# A helical minibinder against ribosomal protein uS15

The starting design is a 65-residue minibinder that lays two helices across the largely helical small ribosomal subunit protein uS15. All structures and outcomes here are computed; no binder was made or measured.

Target: MLSKRVKENVLKTNRRHDSDTGSPEAQVALLTRQIEELSNHLRKHKKDFHSRRGLLQMVANRRKHLKYLEKKDEKAYQAVIKAHGIKR

Starting design: SRKLWIRLISLVVEMDRILSKLAKAFKKDEEDPDDEEIDEEIERLLEELQKVIKQIYETLEAIAQ

Structure prediction before any mutation:
Amino acid sequence: MLSKRVKENVLKTNRRHDSDTGSPEAQVALLTRQIEELSNHLRKHKKDFHSRRGLLQMVANRRKHLKYLEKKDEKAYQAVIKAHGIKR
Amino acid sequence: SRKLWIRLISLVVEMDRILSKLAKAFKKDEEDPDDEEIDEEIERLLEELQKVIKQIYETLEAIAQ
Repeated sequence: MLSKRVKENVLKTNRRHDSDTGSPEAQVALLTRQIEELSNHLRKHKKDFHSRRGLLQMVANRRKHLKYLEKKDEKAYQAVIKAHGIKR
Repeated sequence: SRKLWIRLISLVVEMDRILSKLAKAFKKDEEDPDDEEIDEEIERLLEELQKVIKQIYETLEAIAQ
């Protein structure tokens, strides 16, 4: 779980407009902190299935953030995808 | 900077690959909870994930400058 304080700091950095849910950088930073906190927890409590499910649900959220990165620089995104063998 | 953006995208893709491997390892662990090799694989993947996370933070900091 991402702490309330950390989540608020990330959102404050990129929250200048109500209609703006944050820049691609801010969304990646938020995702990364969520994954970091769950990953650290799972290293101590490897069999916590609730936390495992939470981490895996972030795989689905990750696609939303990758779409944001793609919009910022589509050519860079496609080059990275091609290099990693992800064509679909 | 475009170079930093490319690096950020590459790191997020790598994080996704590690998470996909974790999903498979978690499933194997549910099917055979006593297999120590699966436990070791999960530990290794979590360690790899931590390394990628650190690089993502470093890249985000560089972009913010």

On the binder's first helix, W5, I9 and V13 cover a patch around target L69, A76 and V80, while L19 and F26 reach target L55 and L56, respectively. The second helix follows the target from E25 to K47, with salt bridges to its K46 and K47.

Each trial edits the parent, the best design so far. Edited residues belong to the binder, and their contact partners to the target.

## Trial 1

Y57→Q replaces a second-helix tyrosine that rests on target T32 and hydrogen-bonds to E36. Predicted affinity holds steady, and the parent stays. Glutamine keeps the hydrogen bond, suggesting that the ring is dispensable.

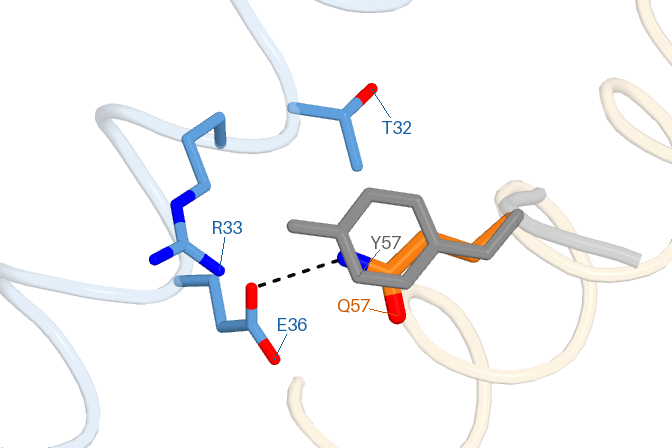
Y57→Q beside target T32, R33 and E36, with the old side chain gray, the new one orange and target residues blue. Each close-up shows one of several predicted models, with close polar atoms joined by dashes; some don't hold up in repeat predictions, and the text doesn't count them.

## Trial 2

E30→V alters a first-helix residue with no lasting target contact. The edit is computed to be neutral and is dropped. Valine only grazes target F49, probably burying too little surface to matter.

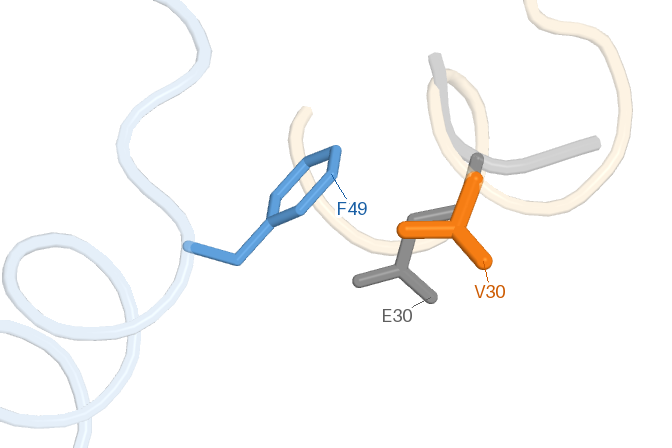
E30→V near target F49.

## Trial 3

I9→E, M15→V and I53→R change residues that touch, respectively, the target's L69, A76, Y77 and V80 patch; I35; and T32, I35 and E36. Predicted affinity falls sharply, and the parent stands. The binder can no longer be placed reliably, so its contacts are unknown. Burying charge at positions 9 and 53 is a plausible cause, though no edit is isolated.

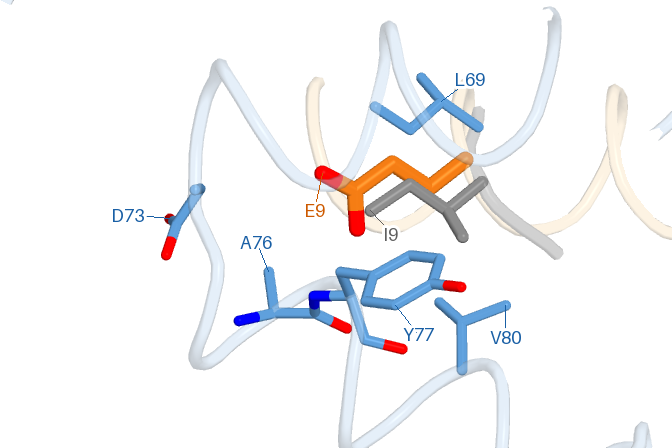
I9→E amid target L69, A76, Y77 and V80.

## Trial 4

Q50→E puts a charge where glutamine hydrogen-bonds to target S39 and N40 and leans on R43. The modelled interface is about as good, so the parent remains. A salt bridge to R43 replaces the hydrogen bonds, apparently an even trade.

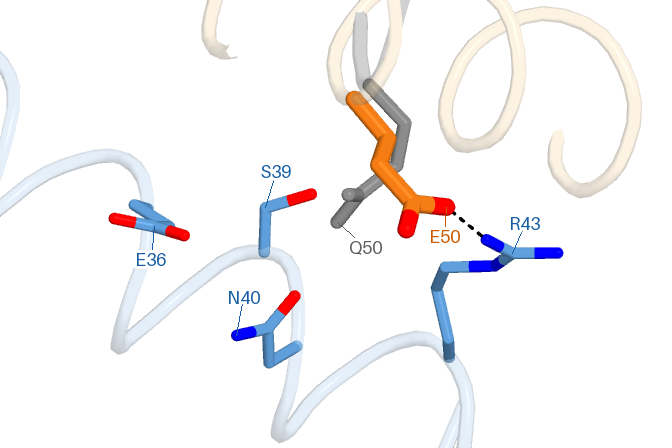
Q50→E with target S39, N40 and R43.

## Trial 5

W5→L, V13→N and D29→W span the first helix. W5 covers target P24, E25, L69 and K72, V13 meets V80 and H84, and D29 pairs with K47 and R52. The set is expected to hurt and is discarded. Leucine reaches only D73, asparagine shifts to I86, and tryptophan touches both basic residues without salt bridges. Lost packing and lost charge pairing may both contribute.

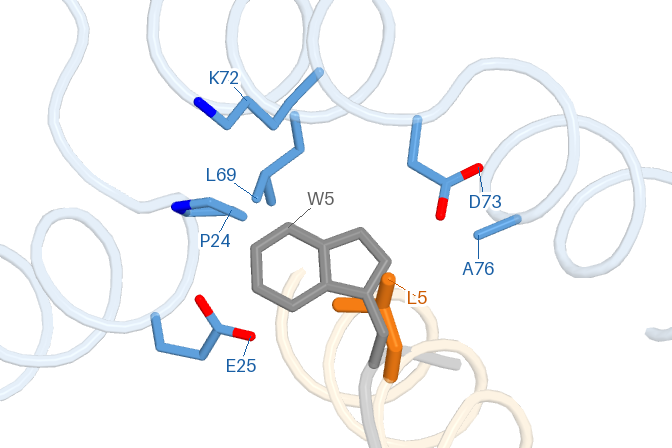
W5→L near target P24, E25, L69, K72 and D73.

## Trial 6

I9→F enlarges a residue in the target's L69 and V80 patch, D16→Q neutralizes the partner of R62, and L46→Q replaces a leucine against S39, L42 and R43. Predicted affinity barely moves, leaving the parent in place. Phenylalanine adds K72 and D73, while Q16 loses the salt bridge and Q46 retains only R43. Gains and losses may cancel.

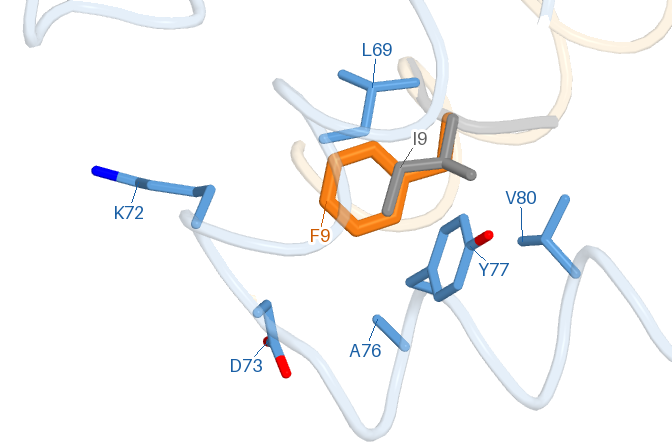
I9→F among target L69, K72, D73, Y77 and V80.

## Trial 7

W5→M replaces the ring over target P24, E25, L69 and K72, while E43→D, Q50→E and Y57→N alter partners of K46, R43 and E36, respectively. Together they are computed to be neutral and are not kept. Methionine settles against K72, D73 and A76, both acids form salt bridges, and asparagine makes only faint contact. These sites appear tolerant.

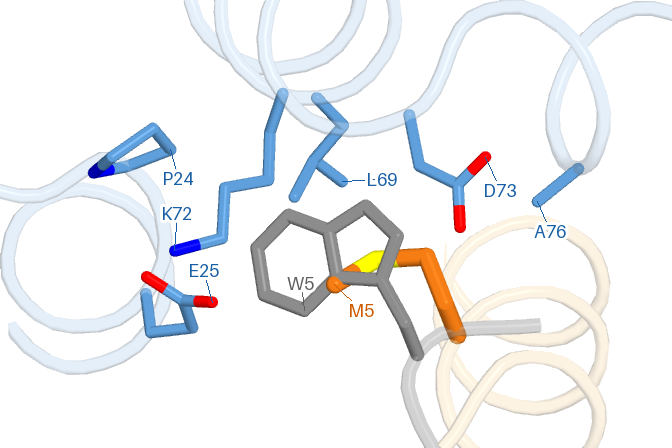
W5→M near target P24, E25, K72, D73 and A76.

## Trial 8

D16→F replaces the aspartate that forms a salt bridge with target R62, midway along the first helix. Predicted affinity rises sharply, and this design becomes the parent. The ring lies against L31, R62, H65 and L66, and binder M15 also gains L31. Filling this largely nonpolar pocket seems worth much more than pairing with the arginine's charge.

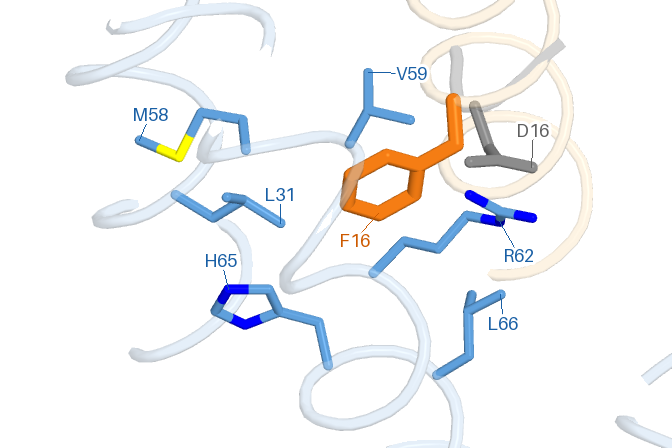
D16→F among target L31, R62, H65 and L66.

## Trial 9

L49→V shortens a second-helix side chain resting on target I35. The edit is expected neither to help nor to hurt, and leucine stays. Valine just brushes I35 and S39, so somewhat looser packing seems acceptable.

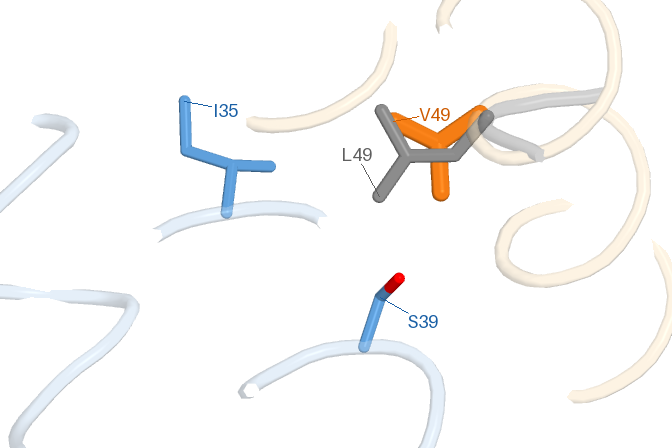
L49→V beside target I35 and S39.

## Trial 10

F16→S removes the ring from target L31, R62, H65 and L66. The modelled interface deteriorates, and phenylalanine is retained. Serine touches only R62, supporting the idea that the earlier gain comes from filling the pocket and not just from removing an acid.

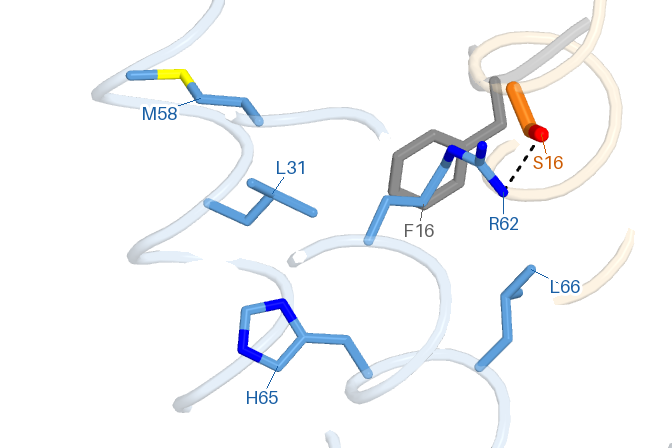
F16→S among target L31, R62, H65 and L66.

## Trial 11

W5→I, S10→T and R17→D all lie on the first helix. W5 spreads over target P24, E25, L69, K72 and D73, S10 touches V80, and R17 hydrogen-bonds to the backbone of H84. The combination is computed to be favorable and becomes the parent. Threonine adds H84, isoleucine keeps only E25, and aspartate scarcely reaches R62. These mostly diminished contacts do not explain the gain.

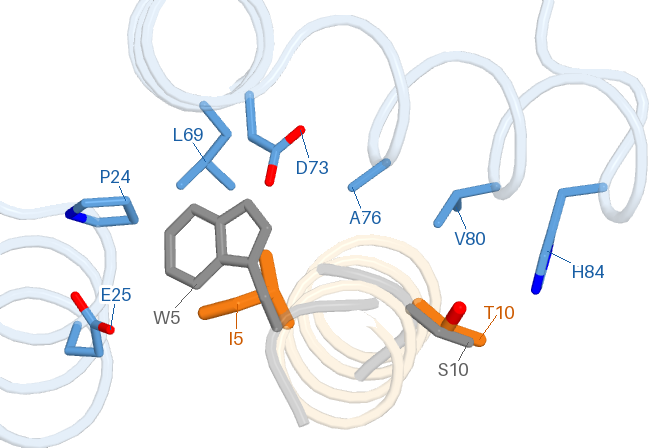
W5→I and S10→T with target E25, L69, V80 and H84.

## Trial 12

E31→A trims a first-helix residue that makes no persistent target contact. Predicted affinity is essentially unchanged, and the parent stays. Alanine finds no partner either, as expected outside the interface.

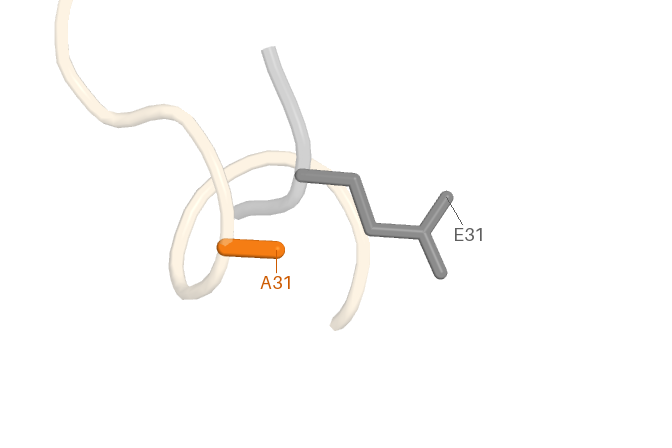
E31→A, with no target residue near enough to draw.

## Trial 13

L46→F enlarges a residue lying on target L42 and R43. The computed effect is negligible, so leucine remains. The ring adds S39, but binder E43 loses its salt bridge to target K46, perhaps offsetting the extra packing.

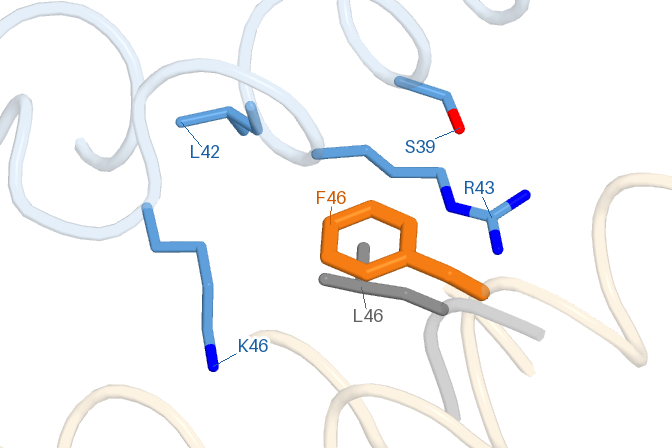
L46→F with target S39, L42, R43 and K46.

## Trial 14

L49→A cuts the side chain on target I35 back to a methyl group. This is expected to hurt and is not carried forward. Alanine loses I35 and only skims S39. Since valine is tolerated, the position probably needs enough nonpolar bulk to reach I35.

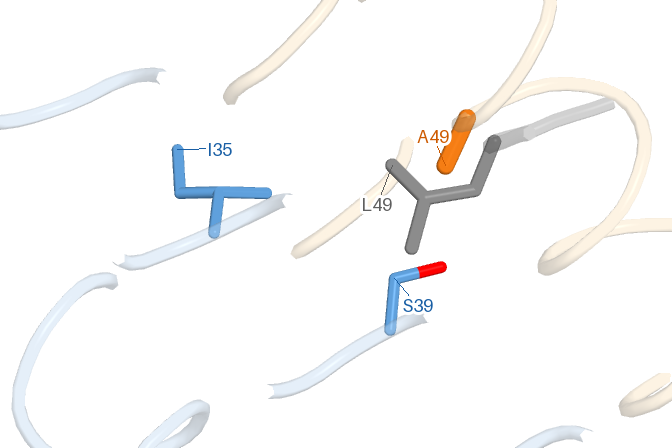
L49→A beside target I35 and S39.

## Trial 15

I6→M, F26→W and Y57→D alter residues touching, respectively, target A76; R52 and L55; and T32, R33 and E36. The modelled interface deteriorates severely, and the parent stands. Methionine and tryptophan broaden their contacts, while aspartate pairs with R33 but sits close to the acidic E36. Repulsion there is a plausible cause, although the bulkier side chains cannot be excluded.

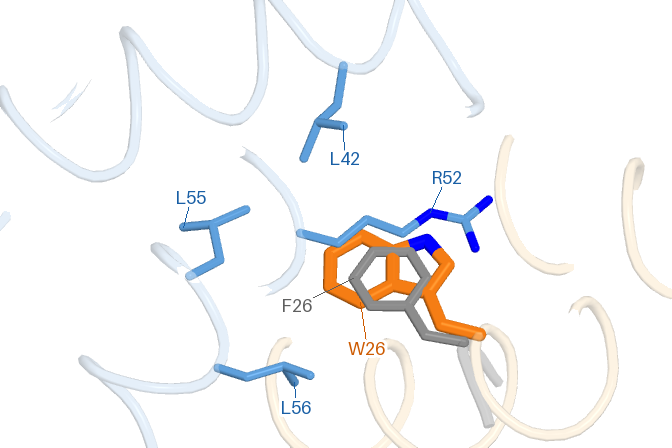
F26→W among target L42, R52, L55 and L56.

## Trial 16

I5→M and L19→M change first-helix residues touching target E25 and the I35 and L55 pair, respectively. On the second helix, E43→D shortens the partner of K46, and Q50→R replaces the glutamine bonded to S39 and N40. Predicted affinity rises, giving a new parent. M5 adds P24, D73 and A76, M19 adds M58 and V59, D43 keeps the salt bridge, and R50 leans on R43. The flexible methionines may fit the surface better, but no edit can be credited alone.

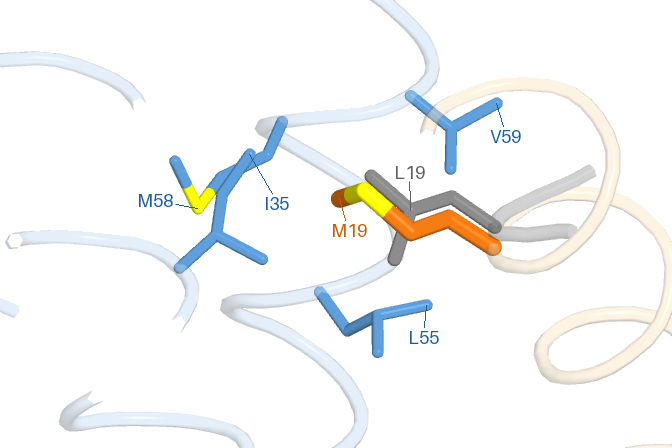
L19→M among target I35, L55, M58 and V59.

## Trial 17

F16→Y, D43→P, L46→I and Y57→F affect, respectively, the target's L31 pocket, the K46 salt bridge, packing around L42 and the hydrogen bond to E36. The set is computed to be unfavorable and is dropped. Tyrosine hydrogen-bonds to H65 but loses L31, and both the K46 bridge and the E36 bond disappear. Proline may also strain the second helix, so the cause remains unresolved.

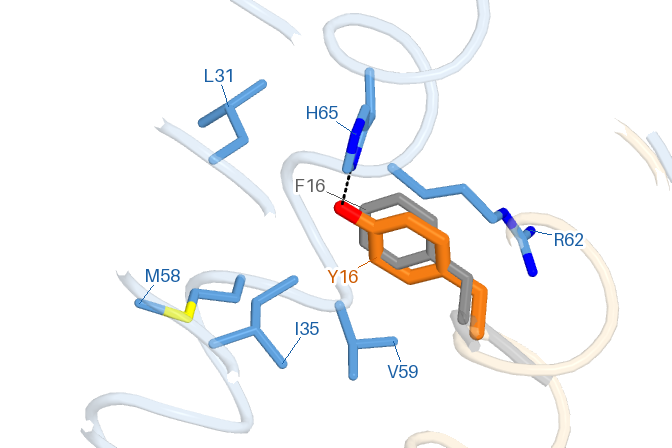
F16→Y among target L31, V59, R62 and H65.

## Trial 18

L22→I, D29→Q and R50→Y change residues that meet, respectively, target L55; K47 and R52; and R43. Predicted affinity stays level, and the parent is kept. Isoleucine holds L55, glutamine hydrogen-bonds to R52, and tyrosine hardly reaches R43. A new salt bridge from binder E47 to target R43 may offset those lost at position 29.

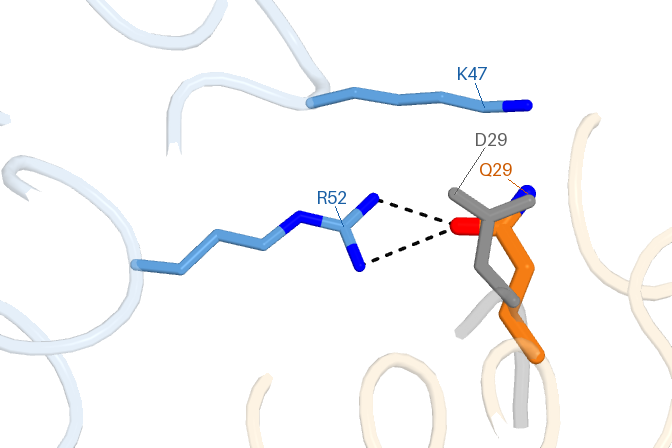
D29→Q beside target K47 and R52.

## Trial 19

I56→L reshapes a second-helix residue against target T32. The modelled interface neither improves nor deteriorates, so isoleucine stays. Leucine makes the same contact, suggesting that branching matters little here.

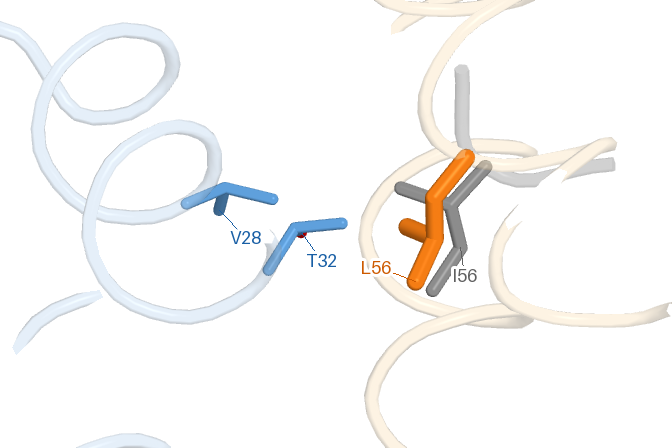
I56→L near target V28 and T32.

## What the target wants from a binder

Best design: SRKLMIRLITLVVEMFDIMSKLAKAFKKDEEDPDDEEIDEEIDRLLEELRKVIKQIYETLEAIAQ

This design carries W5→M, S10→T, D16→F, R17→D, L19→M, E43→D and Q50→R. Its interface is modelled with confidence, and its predicted affinity is far above that of the start.

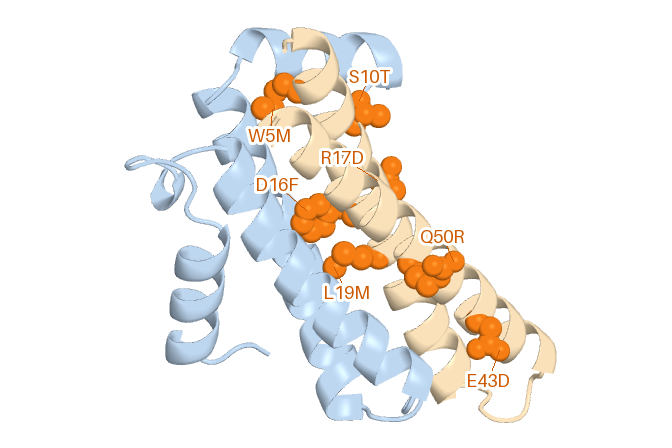
The final complex, with the target pale blue, the binder pale orange and side chains that differ from the start as orange spheres.

Above all, the predictions favor phenylalanine at binder position 16, in the pocket lined by target L31, V59, R62 and H65. Around it they favor a nonpolar face that includes binder I9, I53 and leucine or valine at 49. Methionines at 5 and 19 and threonine at 10 belong to favorable combinations, though their separate worth is unknown. Acids at binder 29, 39 and 43 complement target K46, K47 and R52, while binder positions 30, 31, 46, 50 and 56 tolerate the single edits tried.

The predictions disfavor serine at 16 and alanine at 49. With less certainty, because these edits come in groups, they also argue against charge at 9 and 53, proline at 43, and an acid at 57 facing target E36.